# Substitutions in a minibinder against a YcgL domain protein

The target was the gammaproteobacterial YcgL domain-containing protein A6F71_02710: MAALKASCAVYKTSKRDGLYLYIKEQDEFSDVPEDVMIQFPTPEHVIDLELSESRALAQEDVVTVINNLDEQGFHLQMPKGTEEPIDNITLPDILNG

The starting design was a 63-residue minibinder: GLKLDFDDIPDDILIQLNDLVLEIRREGRISPRIVRRARELLRGYPEEIVRKVFDFFRKVVNQ

The predicted pose of the binder on its target:
Amino acid sequence: MAALKASCAVYKTSKRDGLYLYIKEQDEFSDVPEDVMIQFPTPEHVIDLELSESRALAQEDVVTVINNLDEQGFHLQMPKGTEEPIDNITLPDILNG
Amino acid sequence: GLKLDFDDIPDDILIQLNDLVLEIRREGRISPRIVRRARELLRGYPEEIVRKVFDFFRKVVNQ
């Protein structure tokens, strides 16, 4: 069985420091829900990454990130130190659904 | 642009360091805020790694 891996492009927003959006291909936002995209009106590319289950992240679970990319096409990384929704970010039924 | 990509640094930390690189490009300098934030992200890392990150920041300023 092959190890979990995912290629992604990561974007930031001027609306919130520390909020990052991962998508599968650079500049391809079609899989990202509109209520997430409202937080990224002018997304700025930060870096491209090759994620692997064999290389842990420091602040997030890499398997969760890979699964989100594979299953829904994006992953939203919240700023460290807050697990609560902010006024400008609403994560509706996608996470519950 | 030039991106910081060291194998010794976990990818989610690299994201935040490269966010700081974008700030350096916009501002044209390494501000005290950027220094403080980078030091927080690299807390507990070997001095060699910390030095390589700041050497990279200086290259960004000078490009």
């Amino acid at each position: 069985m092959a190890a979990l891996k995912a290629s992604c492009a990561v974007y930031k927003t001027s609306k919130r420091d520390g909020l990052y959006l991962y998508i599968k291909e650079q500049d391809e936002f079609s899989d990202v829900p509109e209520d997430v995209m409202i937080q990224f009106p002018t997304p700025e590319h930060v870096i491209d990454l090759e994620l692997s289950e064999s290389r842990a992240l420091a602040q997030e679970d890499v398997v969760t990130v890979i699964n989100n990319l594979d299953e829904q096409g994006f992953h939203l990384q919240m700023p460290k130190g807050t697990e609560e929704p902010i006024d400008n970010i609403t994560l509706p039924d996608i996470l519950n659904g | 642009g030039l991106k910081l990509d060291f194998d010794d640094i976990p990818d989610d930390i690299l994201i935040q360091l490269n966010d700081l690189v974008l700030e350096i490009r916009r501002e044209g300098r390494i501000s005290p805020r950027i220094v403080r934030r980078a030091r927080e992200l690299l807390r507990g890392y070997p001095e060699e790694i910390v030095r390589k990150v700041f050497d990279f920041f200086r290259k960004v300023v000078n490009q």

The site combined target strands, bearing Val10, Tyr20, Tyr22, Val46, Ile47 and Leu49, with a loop running from Arg55 to Glu60. The target's Lys12, Asp17 and Glu44 added charges. The binder's first helix lay across this surface, preceded by an N-terminal loop.

All structures were predicted, and each outcome was inferred from a model's assessment of the interface rather than measured. Each design was made from, and compared with, the best so far, called the incumbent.

## I13E+I15F+N18Y

I13E+I15F+N18Y, all in the first helix, was predicted to impair binding severely, and gave no reliable pose. The binder's Ile13 had rested on target Ala58, and its Ile15 among target Val10, Tyr20, Tyr22 and Leu49. Added charge or bulk may have suited these nonpolar contacts poorly.

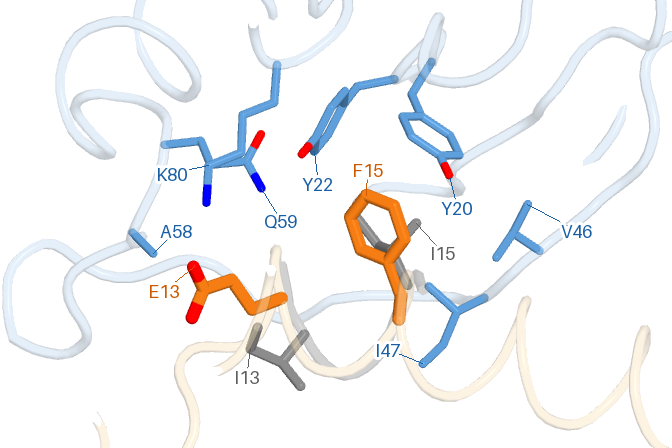
I15F and I13E near target Tyr20, Tyr22 and Ala58, with old side chains gray, new ones orange and target residues blue. The close-ups each come from a single predicted structure, whose polar contacts are dashed; only those that persist from model to model count as bonds in the text.

## K3H+P10E+D12N

With K3H+P10E+D12N, the modelled interface deteriorated sharply, leaving the binder's placement uncertain. Its Pro10 and Asp12 had lain against target Leu57 and Ala58, with the aspartate hydrogen-bonding to that loop's backbone. Losing proline's rigidity or aspartate's charge could have loosened this hold.

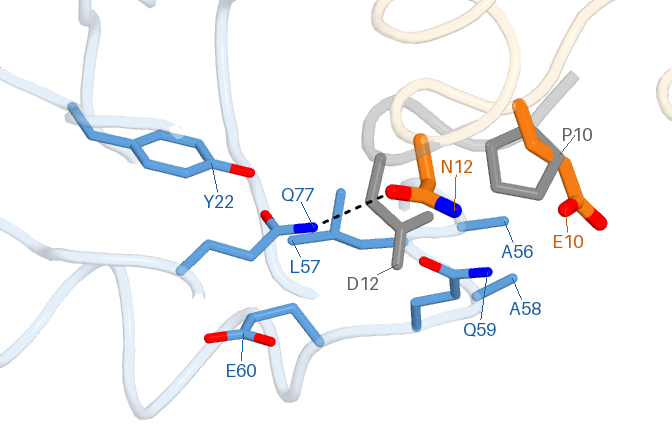
D12N and P10E beside target Leu57, Ala58 and Gln59.

## K3Y+D5Y+I13V

K3Y+D5Y+I13V was predicted to improve binding, and became the incumbent. In the binder's loop, Tyr3 exchanged lysine's hydrogen bond to the target Val46 backbone for one to His45, and packed along target His45, Val46 and Ile47. Binder Tyr5, replacing an unengaged aspartate, met target Ile47 and hydrogen-bonded to the Asp48 backbone, while binder Val13 only grazed target Ala58. Aromatic coverage of the strand plausibly helped, though no substitution was tested alone.

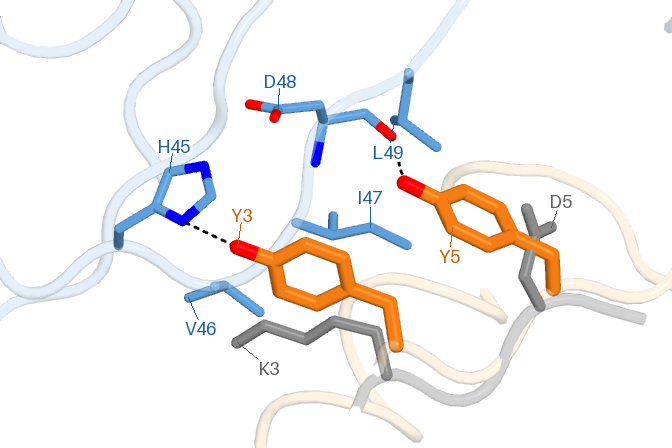
K3Y and D5Y along the target strand from His45 to Leu49.

## G1S+R33Y+E40R

The G1S+R33Y+E40R design was much less likely to bind, by the model. None of the replaced residues had steady target contacts in the incumbent, and Tyr33, in the binder's second helix, merely brushed target Asp17. Elsewhere, binder Tyr3 lost target His45 and Val46 while the first helix gained polar contacts. The local contacts did not explain so large a setback.

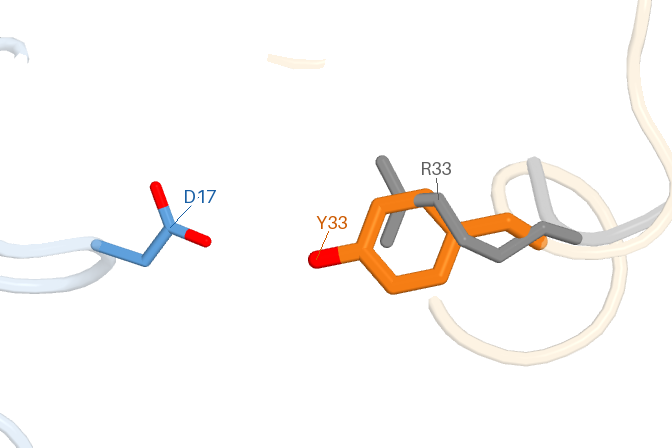
R33Y near target Asp17.

## Y3V+D12L+I15M

Y3V+D12L+I15M made the modelled interface deteriorate greatly, and no dependable pose emerged. The binder gave up the ring that had covered target His45 and the branched side chain beside target Val10. Its Leu12 also lacked aspartate's ability to accept hydrogen bonds from the target loop.

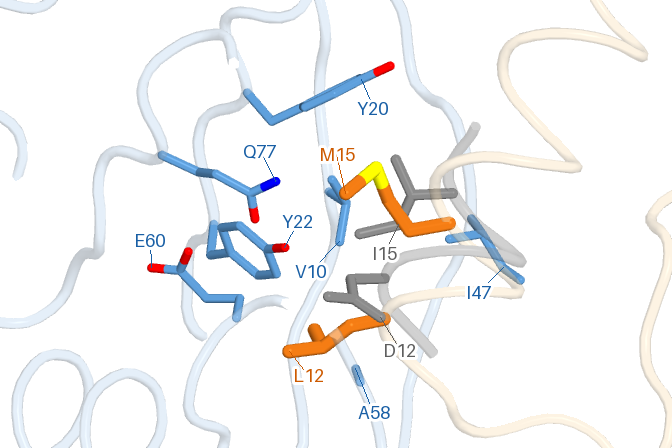
I15M and D12L with target Val10, Tyr20, Tyr22 and Ala58.

## L4Y+Y5R+N18K

L4Y+Y5R+N18K was predicted to impair binding. Binder Lys18 engaged target Val46 and Ile47 more fully than asparagine had, but binder Tyr4 found no steady partner, and Arg5 lost tyrosine's hold on target Ile47 and Asp48. The binder's Tyr3 shifted toward target Leu49 and Arg55, suggesting that a rearranged loop outweighed the gains.

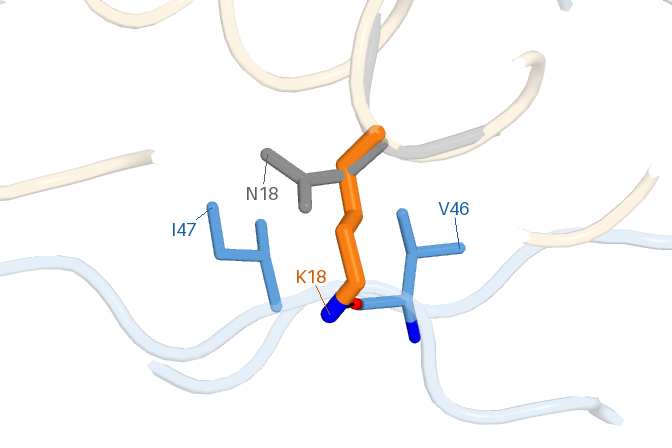
N18K beside target Val46 and Ile47.

## D11Q+I15M+Q16L

After D11Q+I15M+Q16L, the design was far less likely to bind, by the model. Binder Gln11 still lay against target Leu49 and Leu51, but traded the salt bridge with Arg55 for a hydrogen bond to the Glu50 backbone. Binder Met15 moved from target Tyr22 and Leu49 toward Val46 and Ile47, while binder Leu16 stayed on target Tyr20. The missing charge pair was one plausible cost.

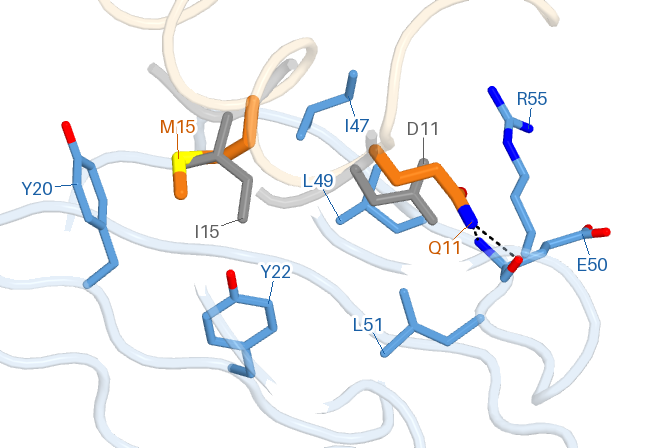
I15M and D11Q among target Tyr20, Ile47, Leu49 and Arg55.

## L4F+P10L+D11F

The modelled interface deteriorated badly with L4F+P10L+D11F, and the binder could not be placed reliably. Its Pro10 had met target Leu57 and Ala58, and its Asp11 had paired with target Arg55. Despite the nearby leucines, larger hydrophobic groups apparently could not replace that shape and charge.

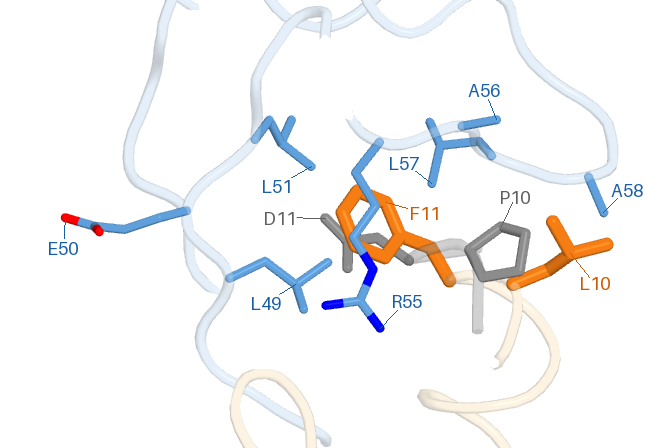
D11F and P10L near target Leu49, Arg55 and Leu57.

## D11L+N18K+L22V

D11L+N18K+L22V was predicted to impair binding heavily, with no trustworthy pose. Leucine at binder position 11 approximated aspartate's shape but could not form its salt bridge to target Arg55. Shortening binder Leu22 may also have weakened packing against target Glu44 and Val46.

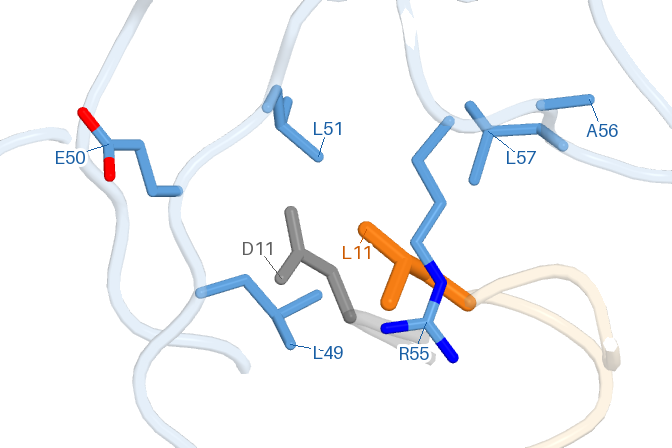
D11L beside target Leu49, Leu51 and Arg55.

## I9Q+P10V+D12M

By the model, I9Q+P10V+D12M left the design much less likely to bind, and its pose was unresolved. Binder Ile9 had only skimmed target Arg55, so the likelier costs were the proline against target Leu57 and the aspartate bonded to the target backbone at Ala58 and Gln59.

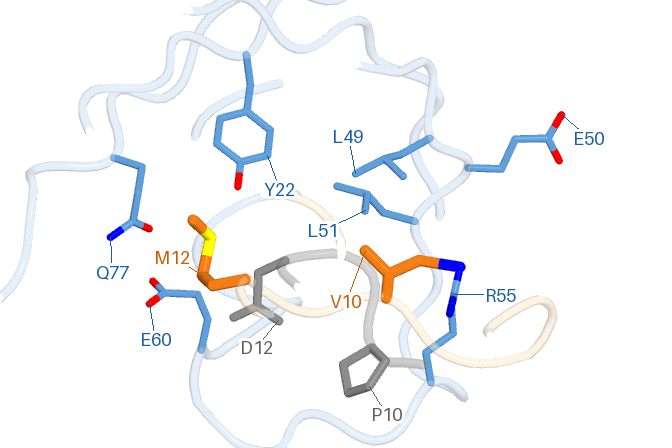
D12M and P10V with target Tyr22, Arg55 and Glu60.

## L4V+I15L+Q16L

Under L4V+I15L+Q16L, the modelled interface deteriorated steeply. Binder Val4 made no lasting contact, and Leu16 retained glutamine's packing on target Tyr20. Binder Leu15 kept most of isoleucine's partners but exchanged target Leu49 for Val46 and Ile47. Altered branching may have mattered, as may Q16L, although these modest contact changes left the size of the loss unexplained.

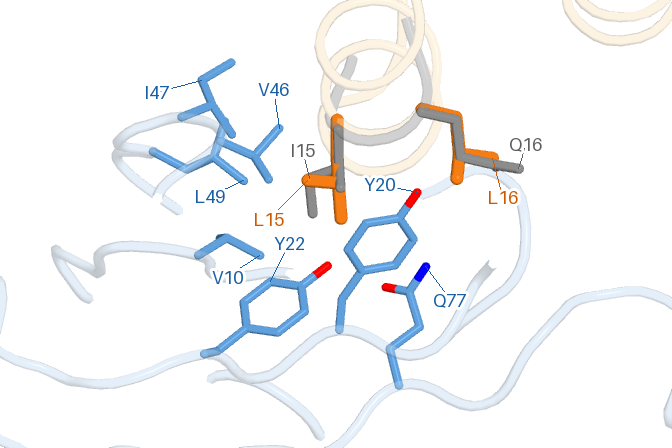
I15L and Q16L among target Val10, Tyr20, Tyr22 and Val46.

## I15V+Q16A+K59A

With I15V+Q16A+K59A, the modelled interface improved, and these substitutions joined K3Y+D5Y+I13V in the incumbent. Binder Val15 kept target Val10 and Tyr20 but released Tyr22 and Leu49. The binder's Ala16 scarcely reached target Tyr20, and its position 59, in the third helix, had no steady contact before or after. Binder Arg33 regained a salt bridge to target Asp17 seen in the starting design. Smaller side chains perhaps let the first helix seat better, but their separate contributions were unknown.

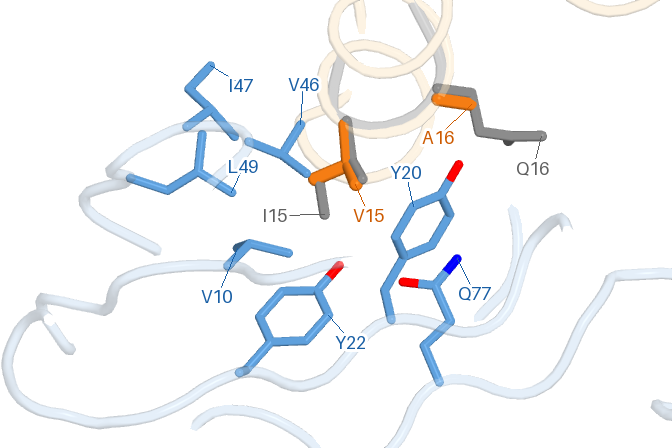
I15V and Q16A facing target Val10, Tyr20, Tyr22 and Leu49.

## Y3P+D7P+K52R

Y3P+D7P+K52R left predicted binding about the same, so the incumbent stayed. Binder Pro3 retained target Ile47 but lost tyrosine's packing on His45 and its hydrogen bond, by then to Asp48. Binder Pro7 dropped a backbone hydrogen bond to target Arg55, and binder position 52 remained unengaged. The lost contacts were perhaps dispensable, or offset by a stiffer loop.

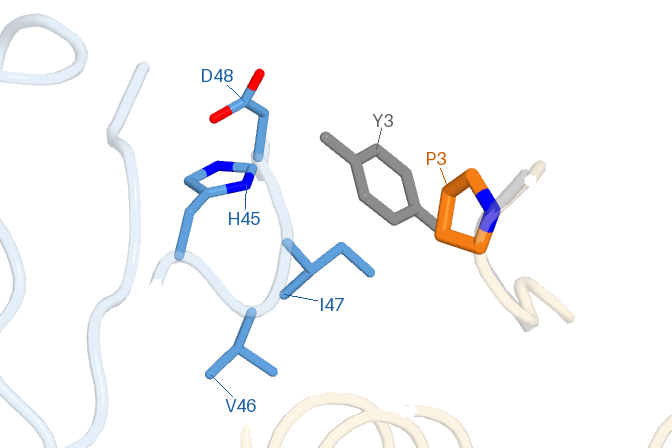
Y3P alongside target His45, Ile47 and Asp48.

## D12T+A16P+R33S

D12T+A16P+R33S was predicted to impair binding greatly. Binder Thr12 left target Leu57, Ala58 and Gln59, its backbone bonding to target Gln77 instead, and binder Ser33 lost the bridge to target Asp17. The binder's Pro16 touched target Tyr20, but proline lacks a backbone amide hydrogen and may have distorted the helix.

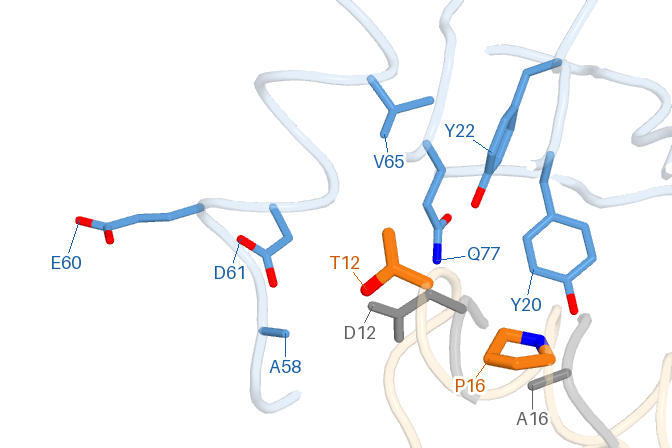
D12T and A16P near target Tyr20, Ala58 and Gln77.

## L4V+D7E+L14T

The L4V+D7E+L14T design was less likely to bind, by the model. Binder Glu7 lost the backbone hydrogen bond to target Arg55, while binder Val4, like leucine, only brushed target Ile47. The light contact at binder position 14 moved from target Arg55 to Ile47. Threonine's weaker preference for helices may have contributed.

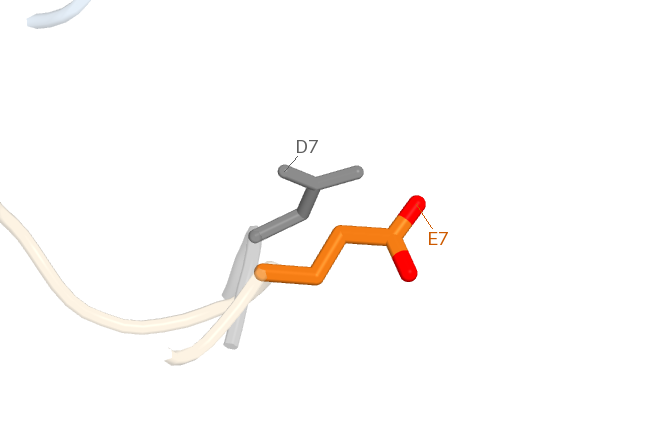
D7E, with the old binder laid onto the new pose and no target residue close enough to draw.

## L4V+D12I+V13M

L4V+D12I+V13M caused the modelled interface to deteriorate severely, without a credible pose. Binder Leu4 and Val13 had made only glancing contacts, which pointed toward position 12, where isoleucine could not reproduce aspartate's hydrogen bonds to the target loop.

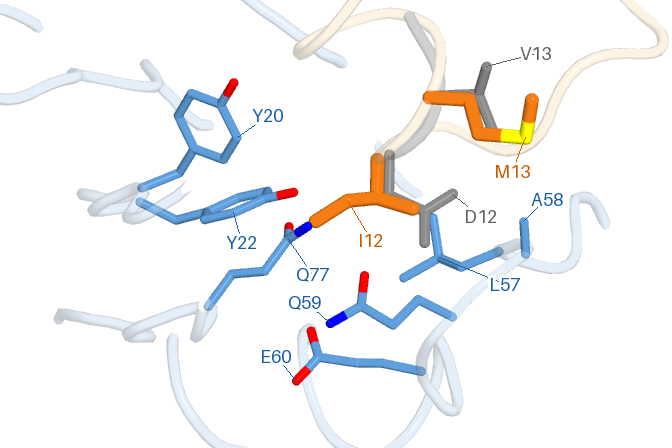
D12I and V13M, laid onto the earlier design's pose, near target Leu57, Ala58 and Gln59.

## Y3V+Y5W+D12Y

Y3V+Y5W+D12Y was predicted to impair binding strongly. Binder Trp5 covered target Ile47 and Leu49, whereas the incumbent's Tyr5 had by then only grazed target Arg55. However, binder Val3 kept just target Ile47, and binder Tyr12 lay against target Gln59 and Lys80 without aspartate's hydrogen bonds. The new packing apparently could not compensate.

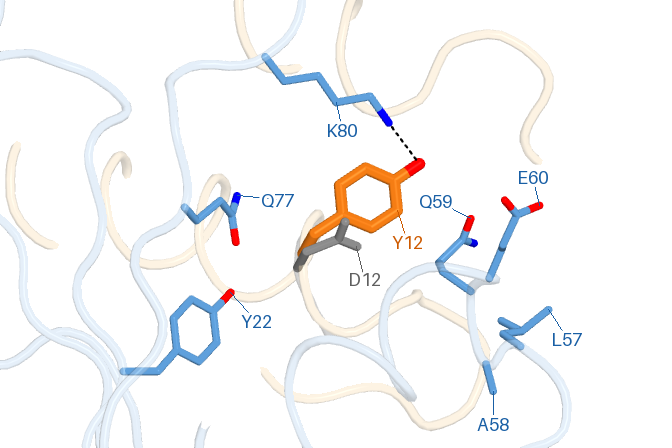
D12Y beside target Ala58, Gln59 and Lys80.

## D7Y+N18D+L22A

With D7Y+N18D+L22A, the design became far less likely to bind, by the model, and had no settled placement. The binder's Asp7 backbone had bonded to target Arg55, and its Leu22 had covered target Glu44 and Val46. Alanine probably sacrificed that packing, while binder Asp18 would have put charge near the target's nonpolar Val46 and Ile47.

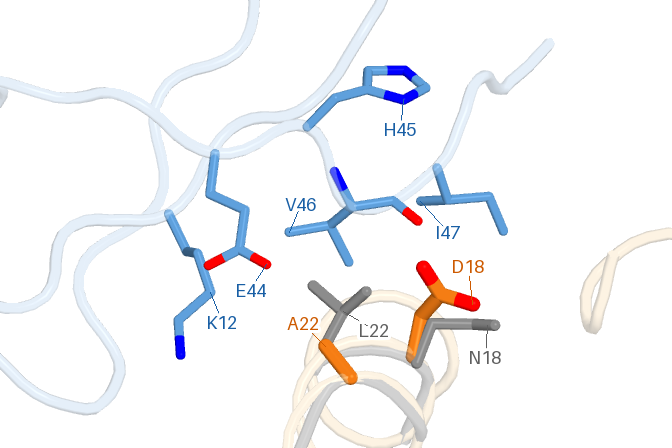
L22A and N18D, laid onto the earlier design's pose, near target Glu44, Val46 and Ile47.

## Y3F+I9H+D19N

The modelled interface deteriorated drastically with Y3F+I9H+D19N, and the pose became uncertain. Binder Asp19 had paired with target Lys12 and hydrogen-bonded to target Tyr20, and neutral asparagine could not preserve the salt bridge. Removing the binder's Tyr3 hydroxyl or disturbing its Ile9 backbone bond to target Arg55 might also have hurt.

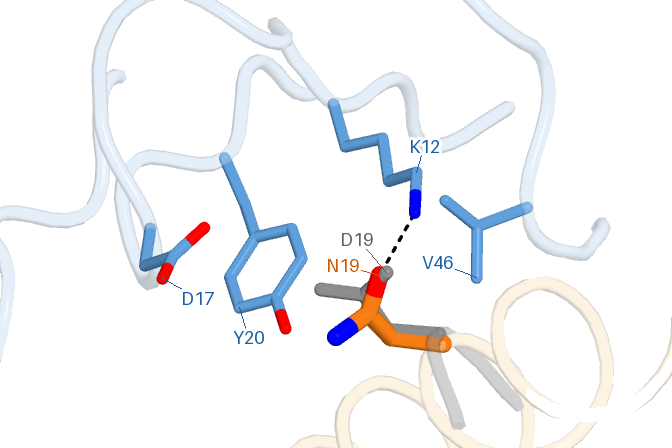
D19N near target Lys12, Asp17 and Tyr20.

## The resulting binder and the target's preferences

The best design carried K3Y+D5Y+I13V+I15V+Q16A+K59A and was far more likely to bind than the start, by the model: GLYLYFDDIPDDVLVALNDLVLEIRREGRISPRIVRRARELLRGYPEEIVRKVFDFFRAVVNQ

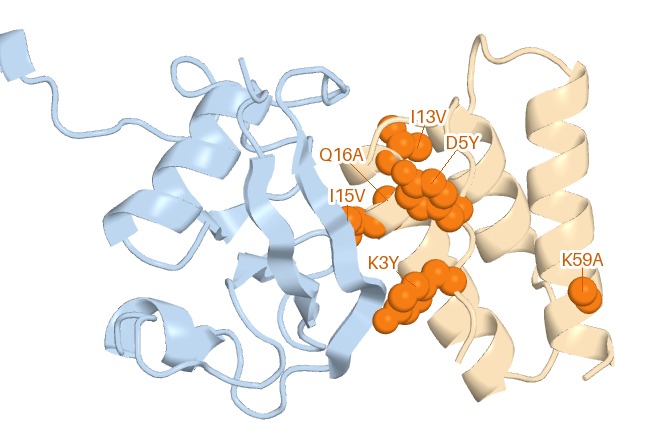
The final complex, with the target pale blue, the binder pale orange and side chains that differ from the start as orange spheres.

The predictions favored keeping the aspartates of the binder's first helix: Asp11 for target Arg55, Asp12 for the target backbone at Ala58 and Gln59, and Asp19 for target Lys12 and Tyr20. Every design that replaced one fared far worse, although always alongside other substitutions.

Around them, the model preferred compact packing: binder Pro10 on target Leu57 and Ala58, a small branched valine at binder position 15 with alanine at 16, and binder Leu22 on target Glu44 and Val46. The binder's Arg26 and Arg33 supplied salt bridges to target Glu44 and Asp17. Tyrosines at binder positions 3 and 5 accompanied a gain, but their contacts shifted, and proline at 3 was tolerated in one combination.

The predictions argued against combinations that neutralized those aspartates, replaced Pro10, put phenylalanine, methionine or leucine at binder position 15, or shortened Leu22.